The target is a ChsH2 C-terminal OB-fold domain-containing protein from Actinomycetes, and the sequence used here may represent just one domain of it.

Target sequence: MSEQKVSRLGPWVERPFPPLLPEIVPFWEGLRRHEFRLVKCRRCGACYYPYTVCVRHADIPDFDEMEWAPTSGRGTVFAHLTVHKVVDPAFQPDLPYVLALIELDEGPLFATRIVDCDPQDVRIGRRAAVKYHDVPGQDRTLPFFVLQD

The site is a largely hydrophobic surface formed by β-strands and their neighboring loops, and the binder is an 80-residue miniprotein. All structures and effects on binding described here come from computation, not from experiment.

Starting binder: SRRERLRSIVRRAFEALEESGGELDGDIAAFLADLMRAANSDDESVDPEYVLEVLERILKQNPAIDGFPELEEEFKEIFS

Here is the predicted structure of the unmutated complex.
Amino acid sequence: MSEQKVSRLGPWVERPFPPLLPEIVPFWEGLRRHEFRLVKCRRCGACYYPYTVCVRHADIPDFDEMEWAPTSGRGTVFAHLTVHKVVDPAFQPDLPYVLALIELDEGPLFATRIVDCDPQDVRIGRRAAVKYHDVPGQDRTLPFFVLQD
Amino acid sequence: SRRERLRSIVRRAFEALEESGGELDGDIAAFLADLMRAANSDDESVDPEYVLEVLERILKQNPAIDGFPELEEEFKEIFS
Repeated sequence: MSEQKVSRLGPWVERPFPPLLPEIVPFWEGLRRHEFRLVKCRRCGACYYPYTVCVRHADIPDFDEMEWAPTSGRGTVFAHLTVHKVVDPAFQPDLPYVLALIELDEGPLFATRIVDCDPQDVRIGRRAAVKYHDVPGQDRTLPFFVLQD
Repeated sequence: SRRERLRSIVRRAFEALEESGGELDGDIAAFLADLMRAANSDDESVDPEYVLEVLERILKQNPAIDGFPELEEEFKEIFS
């Protein structure tokens, strides 16, 4: 393949994985099954990320009213920046990469990387969808996003 | 609304970081994460004094990030 400027995952370098907080384990279990889960209020359907009670019913907080539900994994680029410099050496092989906020169709902002594109093609308002990256040799899946037409 | 104002601050923070050369360190990442958490749910679990402490540290270490002093003032107004 001819050389092109692309936002892509570089050679995998071992890096810290965030602690697996019990309340977000179902999100990560979903990713391993290639399912994009959000916390959804059973009463009104509002979706949240990462985990909370429904703010529309906060006067009586009840975590039993919340459930992890599969969702679209699609959204619109709300904000982006091309990262050219990082302090942590584990991420230096990935440079330059696009860090973006995706406004998910279900409402929450979701921070991720946009991959498999020229960073110059990332613009506010572009459609994007989750791409599940199964980390080779590990039981981990990362939720990157790709631009959609 | 408070949510819309926080989302605007987050977007403008991203723009300012890109215009300053796209450097990401732990303090900047923490600041963005806390802003996003606040913007997602109007959530009062965010400690505004901690967020401001981190932002002040960013401003001292990265005086070339144009626009961040304005973001600090707007953040203070939201939580005043």

At the outset, the binder's first helix lies against the target strands bearing F78, L81 and L101. The loop that follows pairs with the target backbone at H84 and K85, and the second helix reaches the target's P108, L109 and A111. Each variant makes one substitution in the working design, the best sequence so far, and is compared with it.

## Variant 1: L24I

Binder L24, in the loop after the first helix, rests against target V83 and shares a backbone hydrogen bond with K85. If L24I is introduced, the predicted verdict for binding is essentially no change.

Isoleucine preserves both interactions. A bond between backbones needs no particular side chain, and the two isomers presumably cover V83 about equally well. The starting sequence remains the working design.

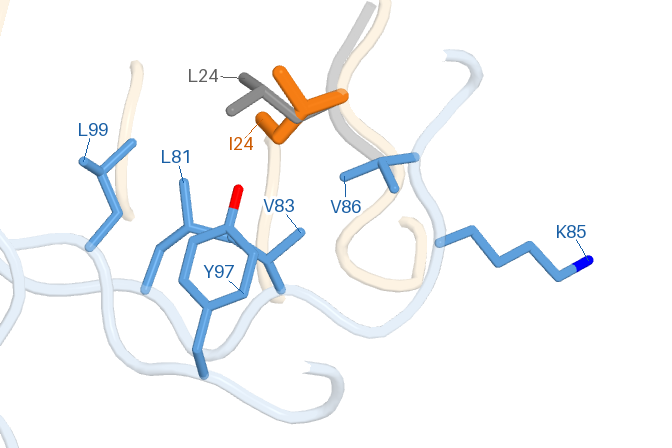
L24I near target V83, K85 and Y97, with the old side chain in gray, the new one in orange and target residues in blue. The close-ups each come from a single predicted structure, whose polar contacts are dashed; a bond that most other predictions lack is treated as absent in the text.

## Variant 2: L17N

Binder L17 sits on the first helix and meets target L81. Due to L17N, the modelled interaction is severely undermined.

The variant cannot be placed on the target with confidence, so its contacts are unknown. Asparagine is polar and a poorer helix former than leucine, and it may both spoil the hydrophobic pairing and unsettle the helix. L17 stays.

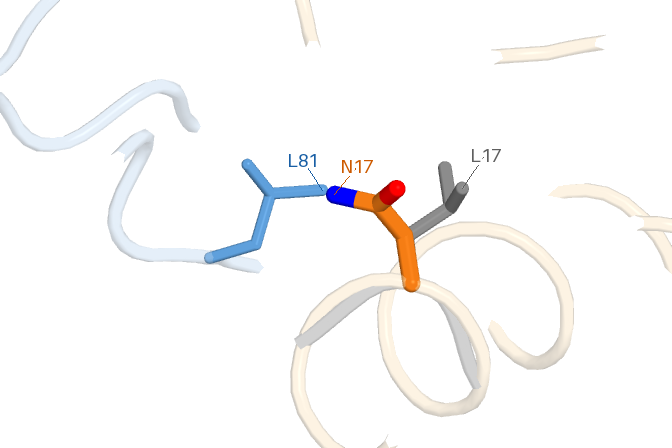
L17N beside target L81.

## Variant 3: R7F

Binder R7, early in the first helix, lies along target F78 and L109, forms a salt bridge with E103 and donates a hydrogen bond to the G107 backbone. From what the model says, R7F likely diminishes binding.

Phenylalanine still touches F78 and L109 but can form neither polar bond. Binder R3 takes over the bond to G107, apparently without making up the loss. Arginine seems to suit this spot because it combines a greasy stem with a charged tip, and it is retained.

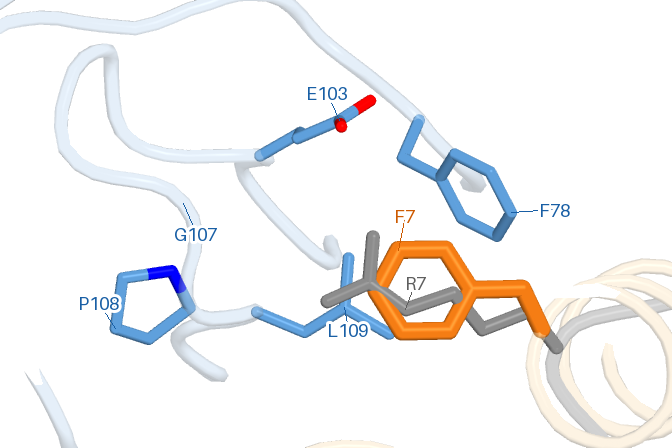
R7F among target F78, E103, G107 and L109.

## Variant 4: D42I

Binder D42 lies in the loop after the second helix and has no lasting contact with the target. Predicted affinity following D42I turns out higher.

Isoleucine makes no steady contact either, but binder M36 now reaches target Y49, and binder N40 gains a hydrogen bond to that tyrosine's backbone. The effect therefore looks indirect, perhaps through a change in how the end of the helix settles. D42I enters the working design.

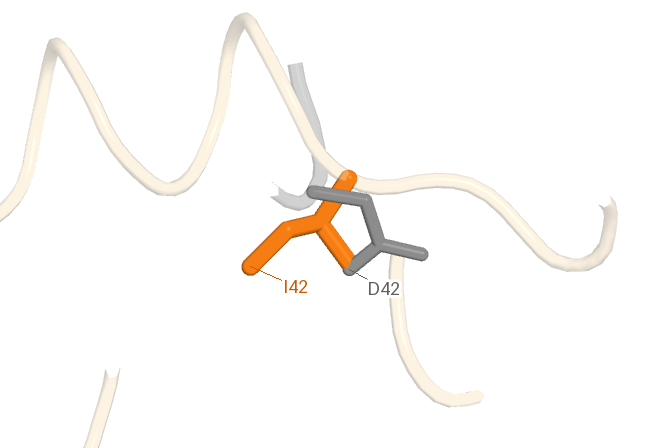
D42I, with no target residue close enough to be drawn.

## Variant 5: M36W

Binder M36, on the second helix, now nestles among target Y49, L101, L109, F110 and A111. What M36W is expected to do to binding is weaken it.

Tryptophan keeps Y49, L101 and L109 and bonds to the L109 backbone, but loses F110 and A111. Contacts shift elsewhere too: binder N40 gives up its bond to Y49, while binder E18 gains one to T82 and binder D43 pairs with R56. The rigid ring is probably too bulky to fit without displacing the binder. M36 is kept.

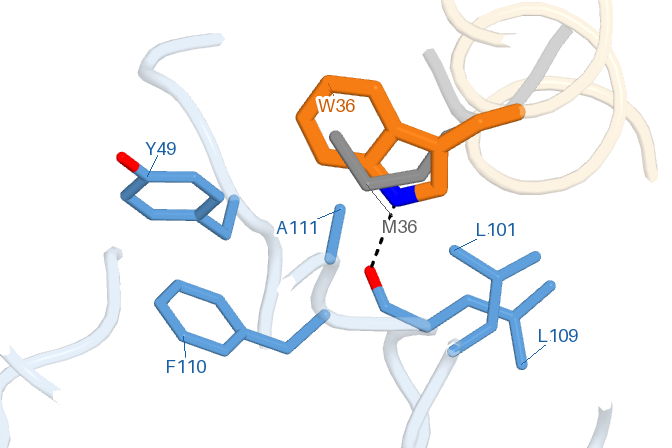
M36W against target Y49, L101, L109, F110 and A111.

## Variant 6: N40A

Binder N40, near the end of the second helix, hydrogen-bonds to the backbones of target Y49 and L109 and leans on P108 and L109. The N40A variant is one to drop, as it is predicted to bind far worse.

Alanine only grazes Y49 and L109, and binder M36 slips away from Y49, L109 and F110. The asparagine amide appears to fasten this helix to the target, which a methyl group cannot do.

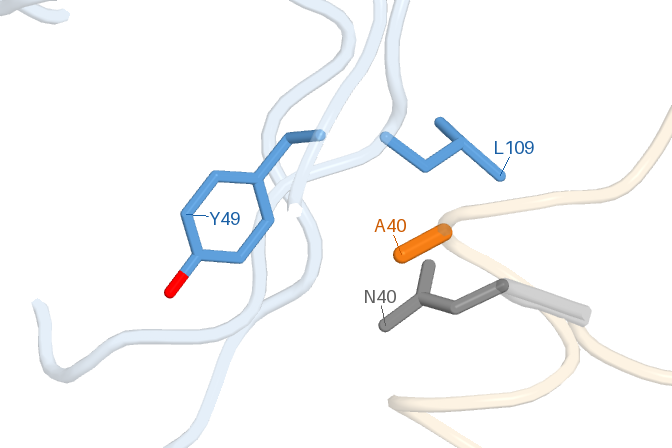
N40A near target Y49 and L109, with the old binder superimposed on the new pose.

## Variant 7: S45P

Binder S45, in the loop beyond the second helix, just brushes target V55 and R56. If S45P is introduced, the computed verdict for binding is impairment.

Proline has no stable contact with the target, though the loss of so light a touch hardly explains the result. Its ring restricts the backbone and removes an amide hydrogen, which may disfavor the loop's shape. S45 remains.

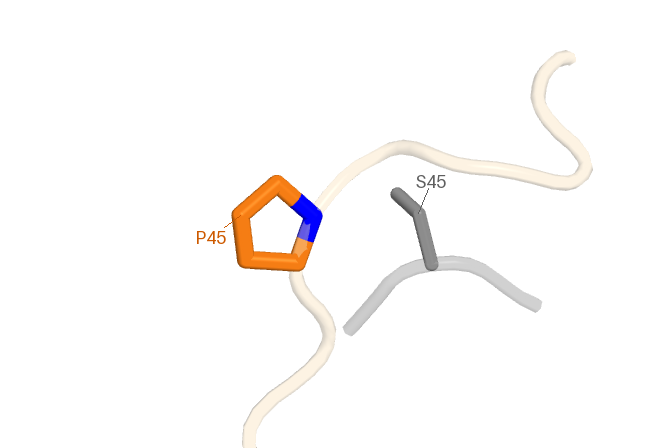
S45P, with the old binder superimposed on the new pose and no target residue near enough to show.

## Variant 8: N40I

This variant puts a branched hydrophobic residue in place of binder N40, which links the backbones of target Y49 and L109. Due to N40I, the predicted interaction is badly undermined.

Isoleucine rests on L109 but forms neither hydrogen bond, and binder M36 loses touch with Y49 and L109. As with alanine, a nonpolar side chain probably leaves the target's backbone groups without a partner. The working design keeps N40.

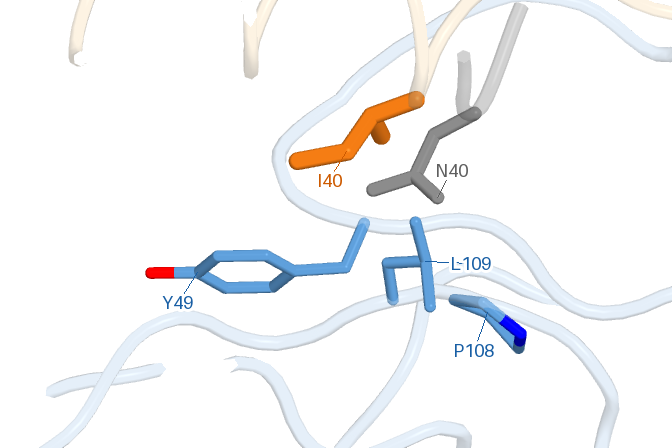
N40I beside target Y49, P108 and L109.

## Variant 9: S41V

Binder S41, at the end of the second helix, makes only glancing contact with target V55. From what the model says, S41V likely has no appreciable effect on binding.

Valine does settle against V55, and binder L24 touches V83, but a small hydrophobic contact at the rim seems to be worth little. The substitution is not carried forward.

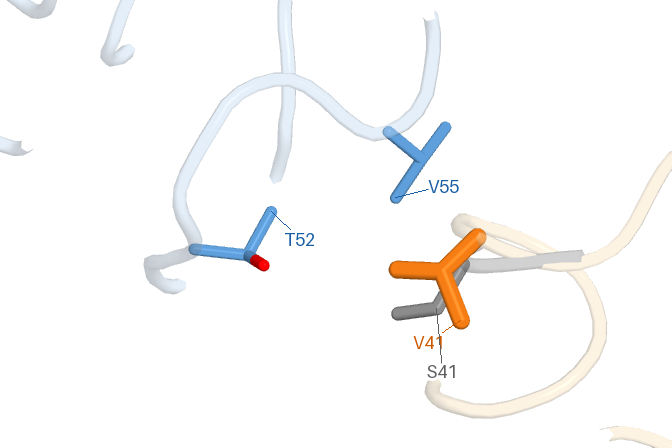
S41V near target T52 and V55.

## Variant 10: A16E

Binder A16 belongs to the first helix and does not consistently touch the target. Computed affinity following A16E turns out higher.

Glutamate also stays clear of the target, and the contacts offer no explanation. It could stabilize the helix by pairing with binder R12 one turn away, but that is conjecture. A16E joins D42I in the working design.

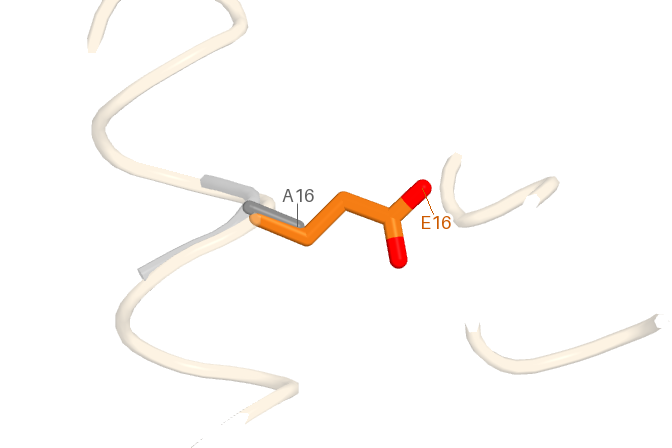
A16E, with no target residue within drawing range.

## Variant 11: E18D

Binder E18, late in the first helix, lies against target L81 and now hydrogen-bonds to the T82 backbone. What E18D does to binding, in the prediction, is weaken it.

Aspartate keeps both interactions, but farther up the helix binder R7 loses G107 and L109, and binder V10 loses L101. The shorter side chain may have to pull the helix out of position to reach T82. E18 stays.

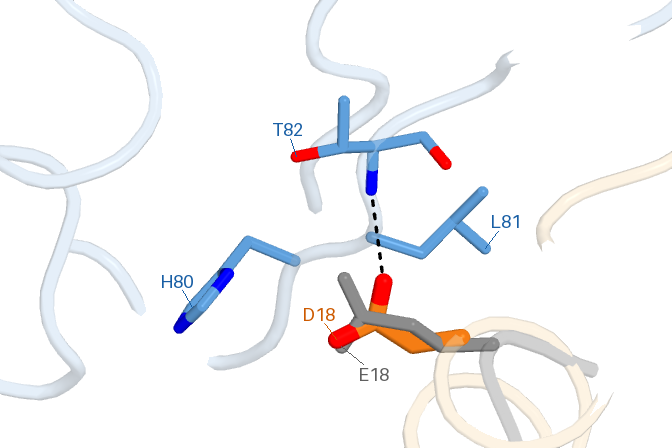
E18D alongside target H80, L81 and T82.

## Variant 12: L17K

Here lysine replaces binder L17, the hydrophobic partner of target L81. The L17K variant is discarded, with much poorer predicted binding.

Lysine finds no steady contact, and the hydrogen bonds from binder G22 to target K85 and from binder N40 to target Y49 disappear. Lysine is comfortable in helices, so the likeliest fault it shares with asparagine is polarity where a hydrophobic side chain is needed.

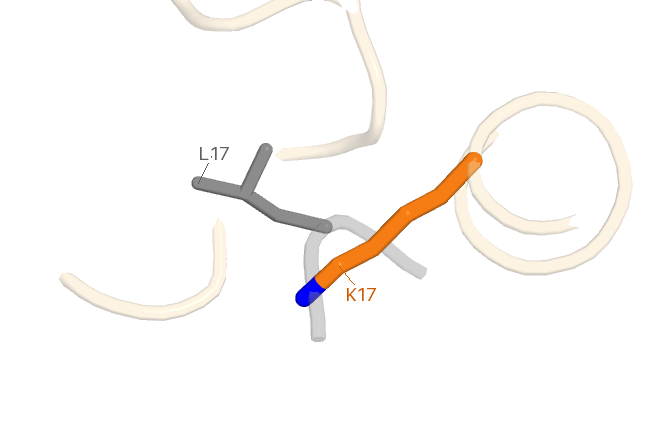
L17K, with the old binder superimposed on the new pose and no target residue close enough to appear.

## Variant 13: L24I

L24I returns in a design carrying D42I and A16E, where binder L24 makes backbone hydrogen bonds with both target K85 and V87. If L24I is introduced here, the modelled verdict is impaired binding.

Isoleucine touches V83 and keeps the K85 bond, but the V87 bond goes, along with binder D25's contact with V87. The loop now has a longer pairing to lose, which may be why a previously neutral substitution carries a cost. L24 is retained.

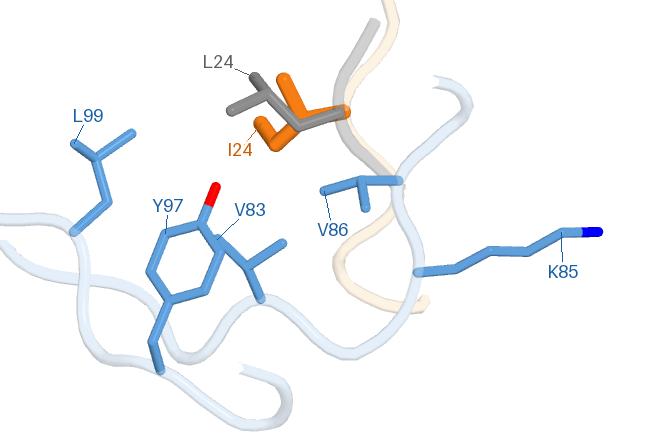
L24I near target V83, K85, V86 and Y97.

## Variant 14: R7F

R7F is also revisited, with binder R7 still lying on target F78 and L109 and bonding to E103 and G107. Due to R7F, the computed interaction is undermined.

The ring touches F78, L109 and E103, and binder R3 again picks up G107. Touching a carboxylate is probably a poor replacement for a salt bridge to it. R7 stays.

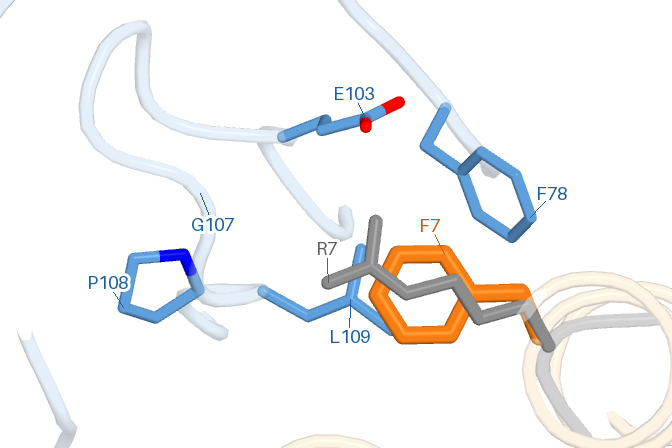
R7F surrounded by target F78, E103, G107, P108 and L109.

## Variant 15: F14M

Binder F14 projects from the middle of the first helix onto target A79, H80, L81, L99, A100 and L101. From what the model says, F14M likely diminishes binding greatly.

Methionine reaches all the same residues, so the identity of the neighbors does not explain the loss. A flat, rigid ring presumably fills this surface more completely than a thin, flexible chain. F14 is kept.

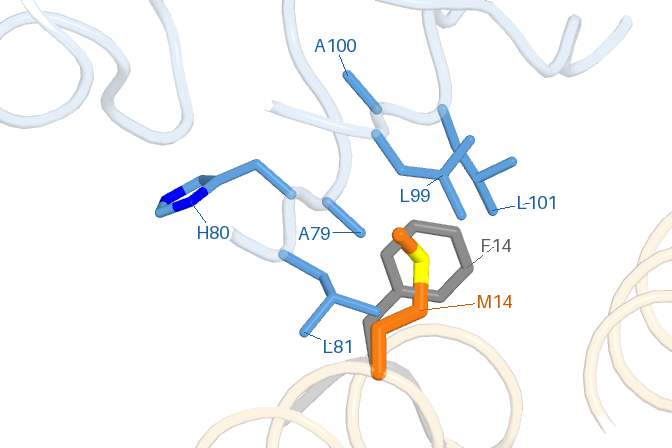
F14M over target A79, H80, L81, L99, A100 and L101.

## Variant 16: N40Q

Glutamine extends binder N40 by one methylene while preserving the amide that bonds to target Y49 and L109. Predicted affinity following N40Q turns out far lower.

The L109 bond survives, but Y49 is merely touched. On the first helix, binder R7 loses G107 and L109, and binder V10 loses L101. Together with the alanine and isoleucine variants, this suggests that the site needs an amide at just the right reach. N40 remains.

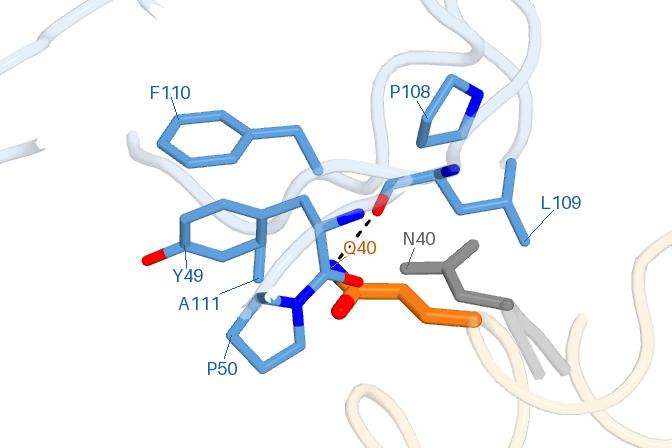
N40Q among target Y49, P50, P108, L109 and F110.

## Variant 17: M36L

Leucine replaces binder M36, which contacts target Y49, L101, L109, F110 and A111. What M36L is predicted to do to binding is leave it about as it is.

Leucine keeps only L101 and L109, and other contacts fade, including binder N40's bond to Y49 and binder R37's contact with P50. Fewer contacts evidently need not mean a poorer prediction. A medium-sized hydrophobic residue seems sufficient here, which points to bulk as tryptophan's problem. With nothing gained, M36 stays.

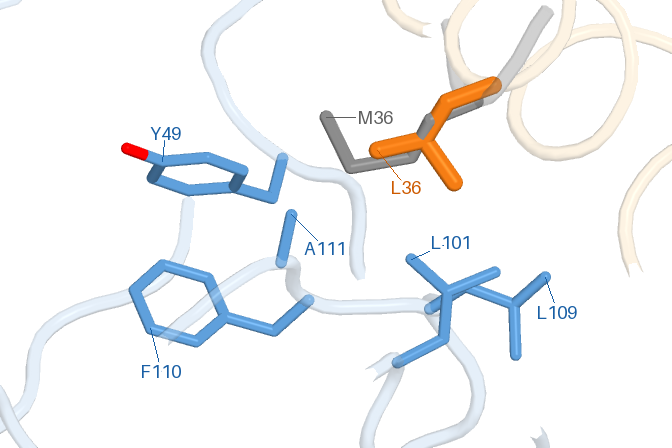
M36L facing target Y49, L101, L109, F110 and A111.

## Variant 18: E18Y

Tyrosine replaces binder E18, which rests on target L81 and bonds to the T82 backbone. The E18Y variant is set aside, since it is expected to bind far worse.

The ring touches L81 and L99 but makes no bond to T82. Binder L17 loses L81, V10 loses L101, and G22 loses its backbone bond to H84. Tyrosine probably crowds this end of the helix, so glutamate appears to offer a fit that neither the shorter nor the bulkier replacement matches.

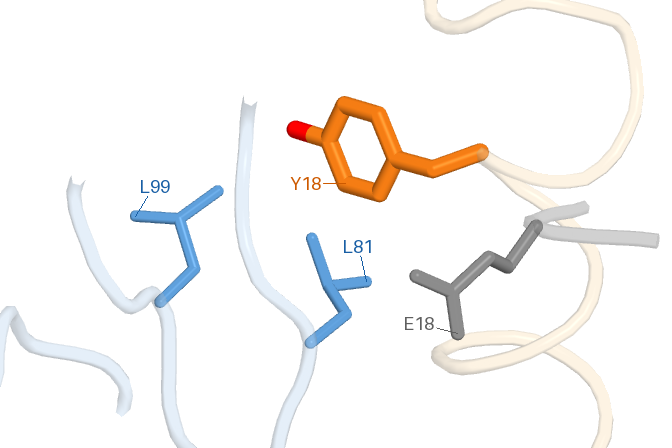
E18Y near target L81 and L99, with the old binder superimposed on the new pose.

## The resulting design

The best design carries A16E and D42I. It is predicted to bind better than the starting sequence and has a confidently modelled interface, although neither substituted residue steadily touches the target.

Final binder: SRRERLRSIVRRAFEELEESGGELDGDIAAFLADLMRAANSIDESVDPEYVLEVLERILKQNPAIDGFPELEEEFKEIFS

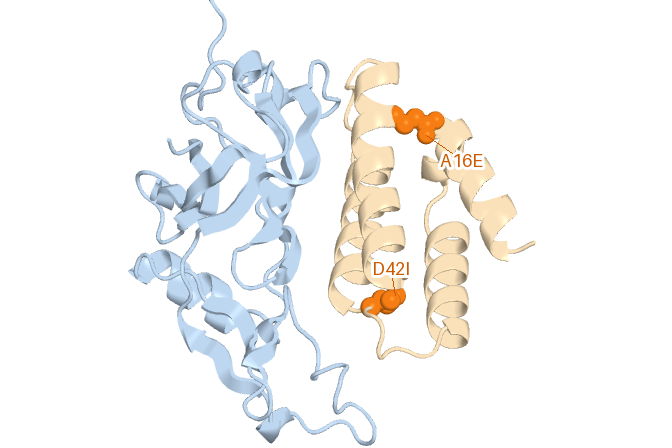
The final complex, with the target in pale blue, the binder in pale orange and the A16E and D42I side chains as orange spheres.

## What this target wants

The predictions favor an interface anchored by three binder residues: an aromatic F14 on the strand surface between target A79 and L101, a hydrophobic L17 against target L81, and N40 reaching the backbones of target Y49 and L109. Around these, they favor arginine at binder position 7 for target E103 and G107, glutamate at 18 for target T82, and methionine or leucine at 36. Leucine at 24 is preferred once that loop pairs with target V87.

The computed results argue against polar residues at 17, large rings at 18 or 36, proline at 45, and even seemingly mild swaps such as F14M, E18D and N40Q. Extra hydrophobic contact at 41 brings no predicted benefit. The gains come instead from glutamate at 16 and isoleucine at 42, so the predictions favor preserving the core contacts and varying the positions just outside them.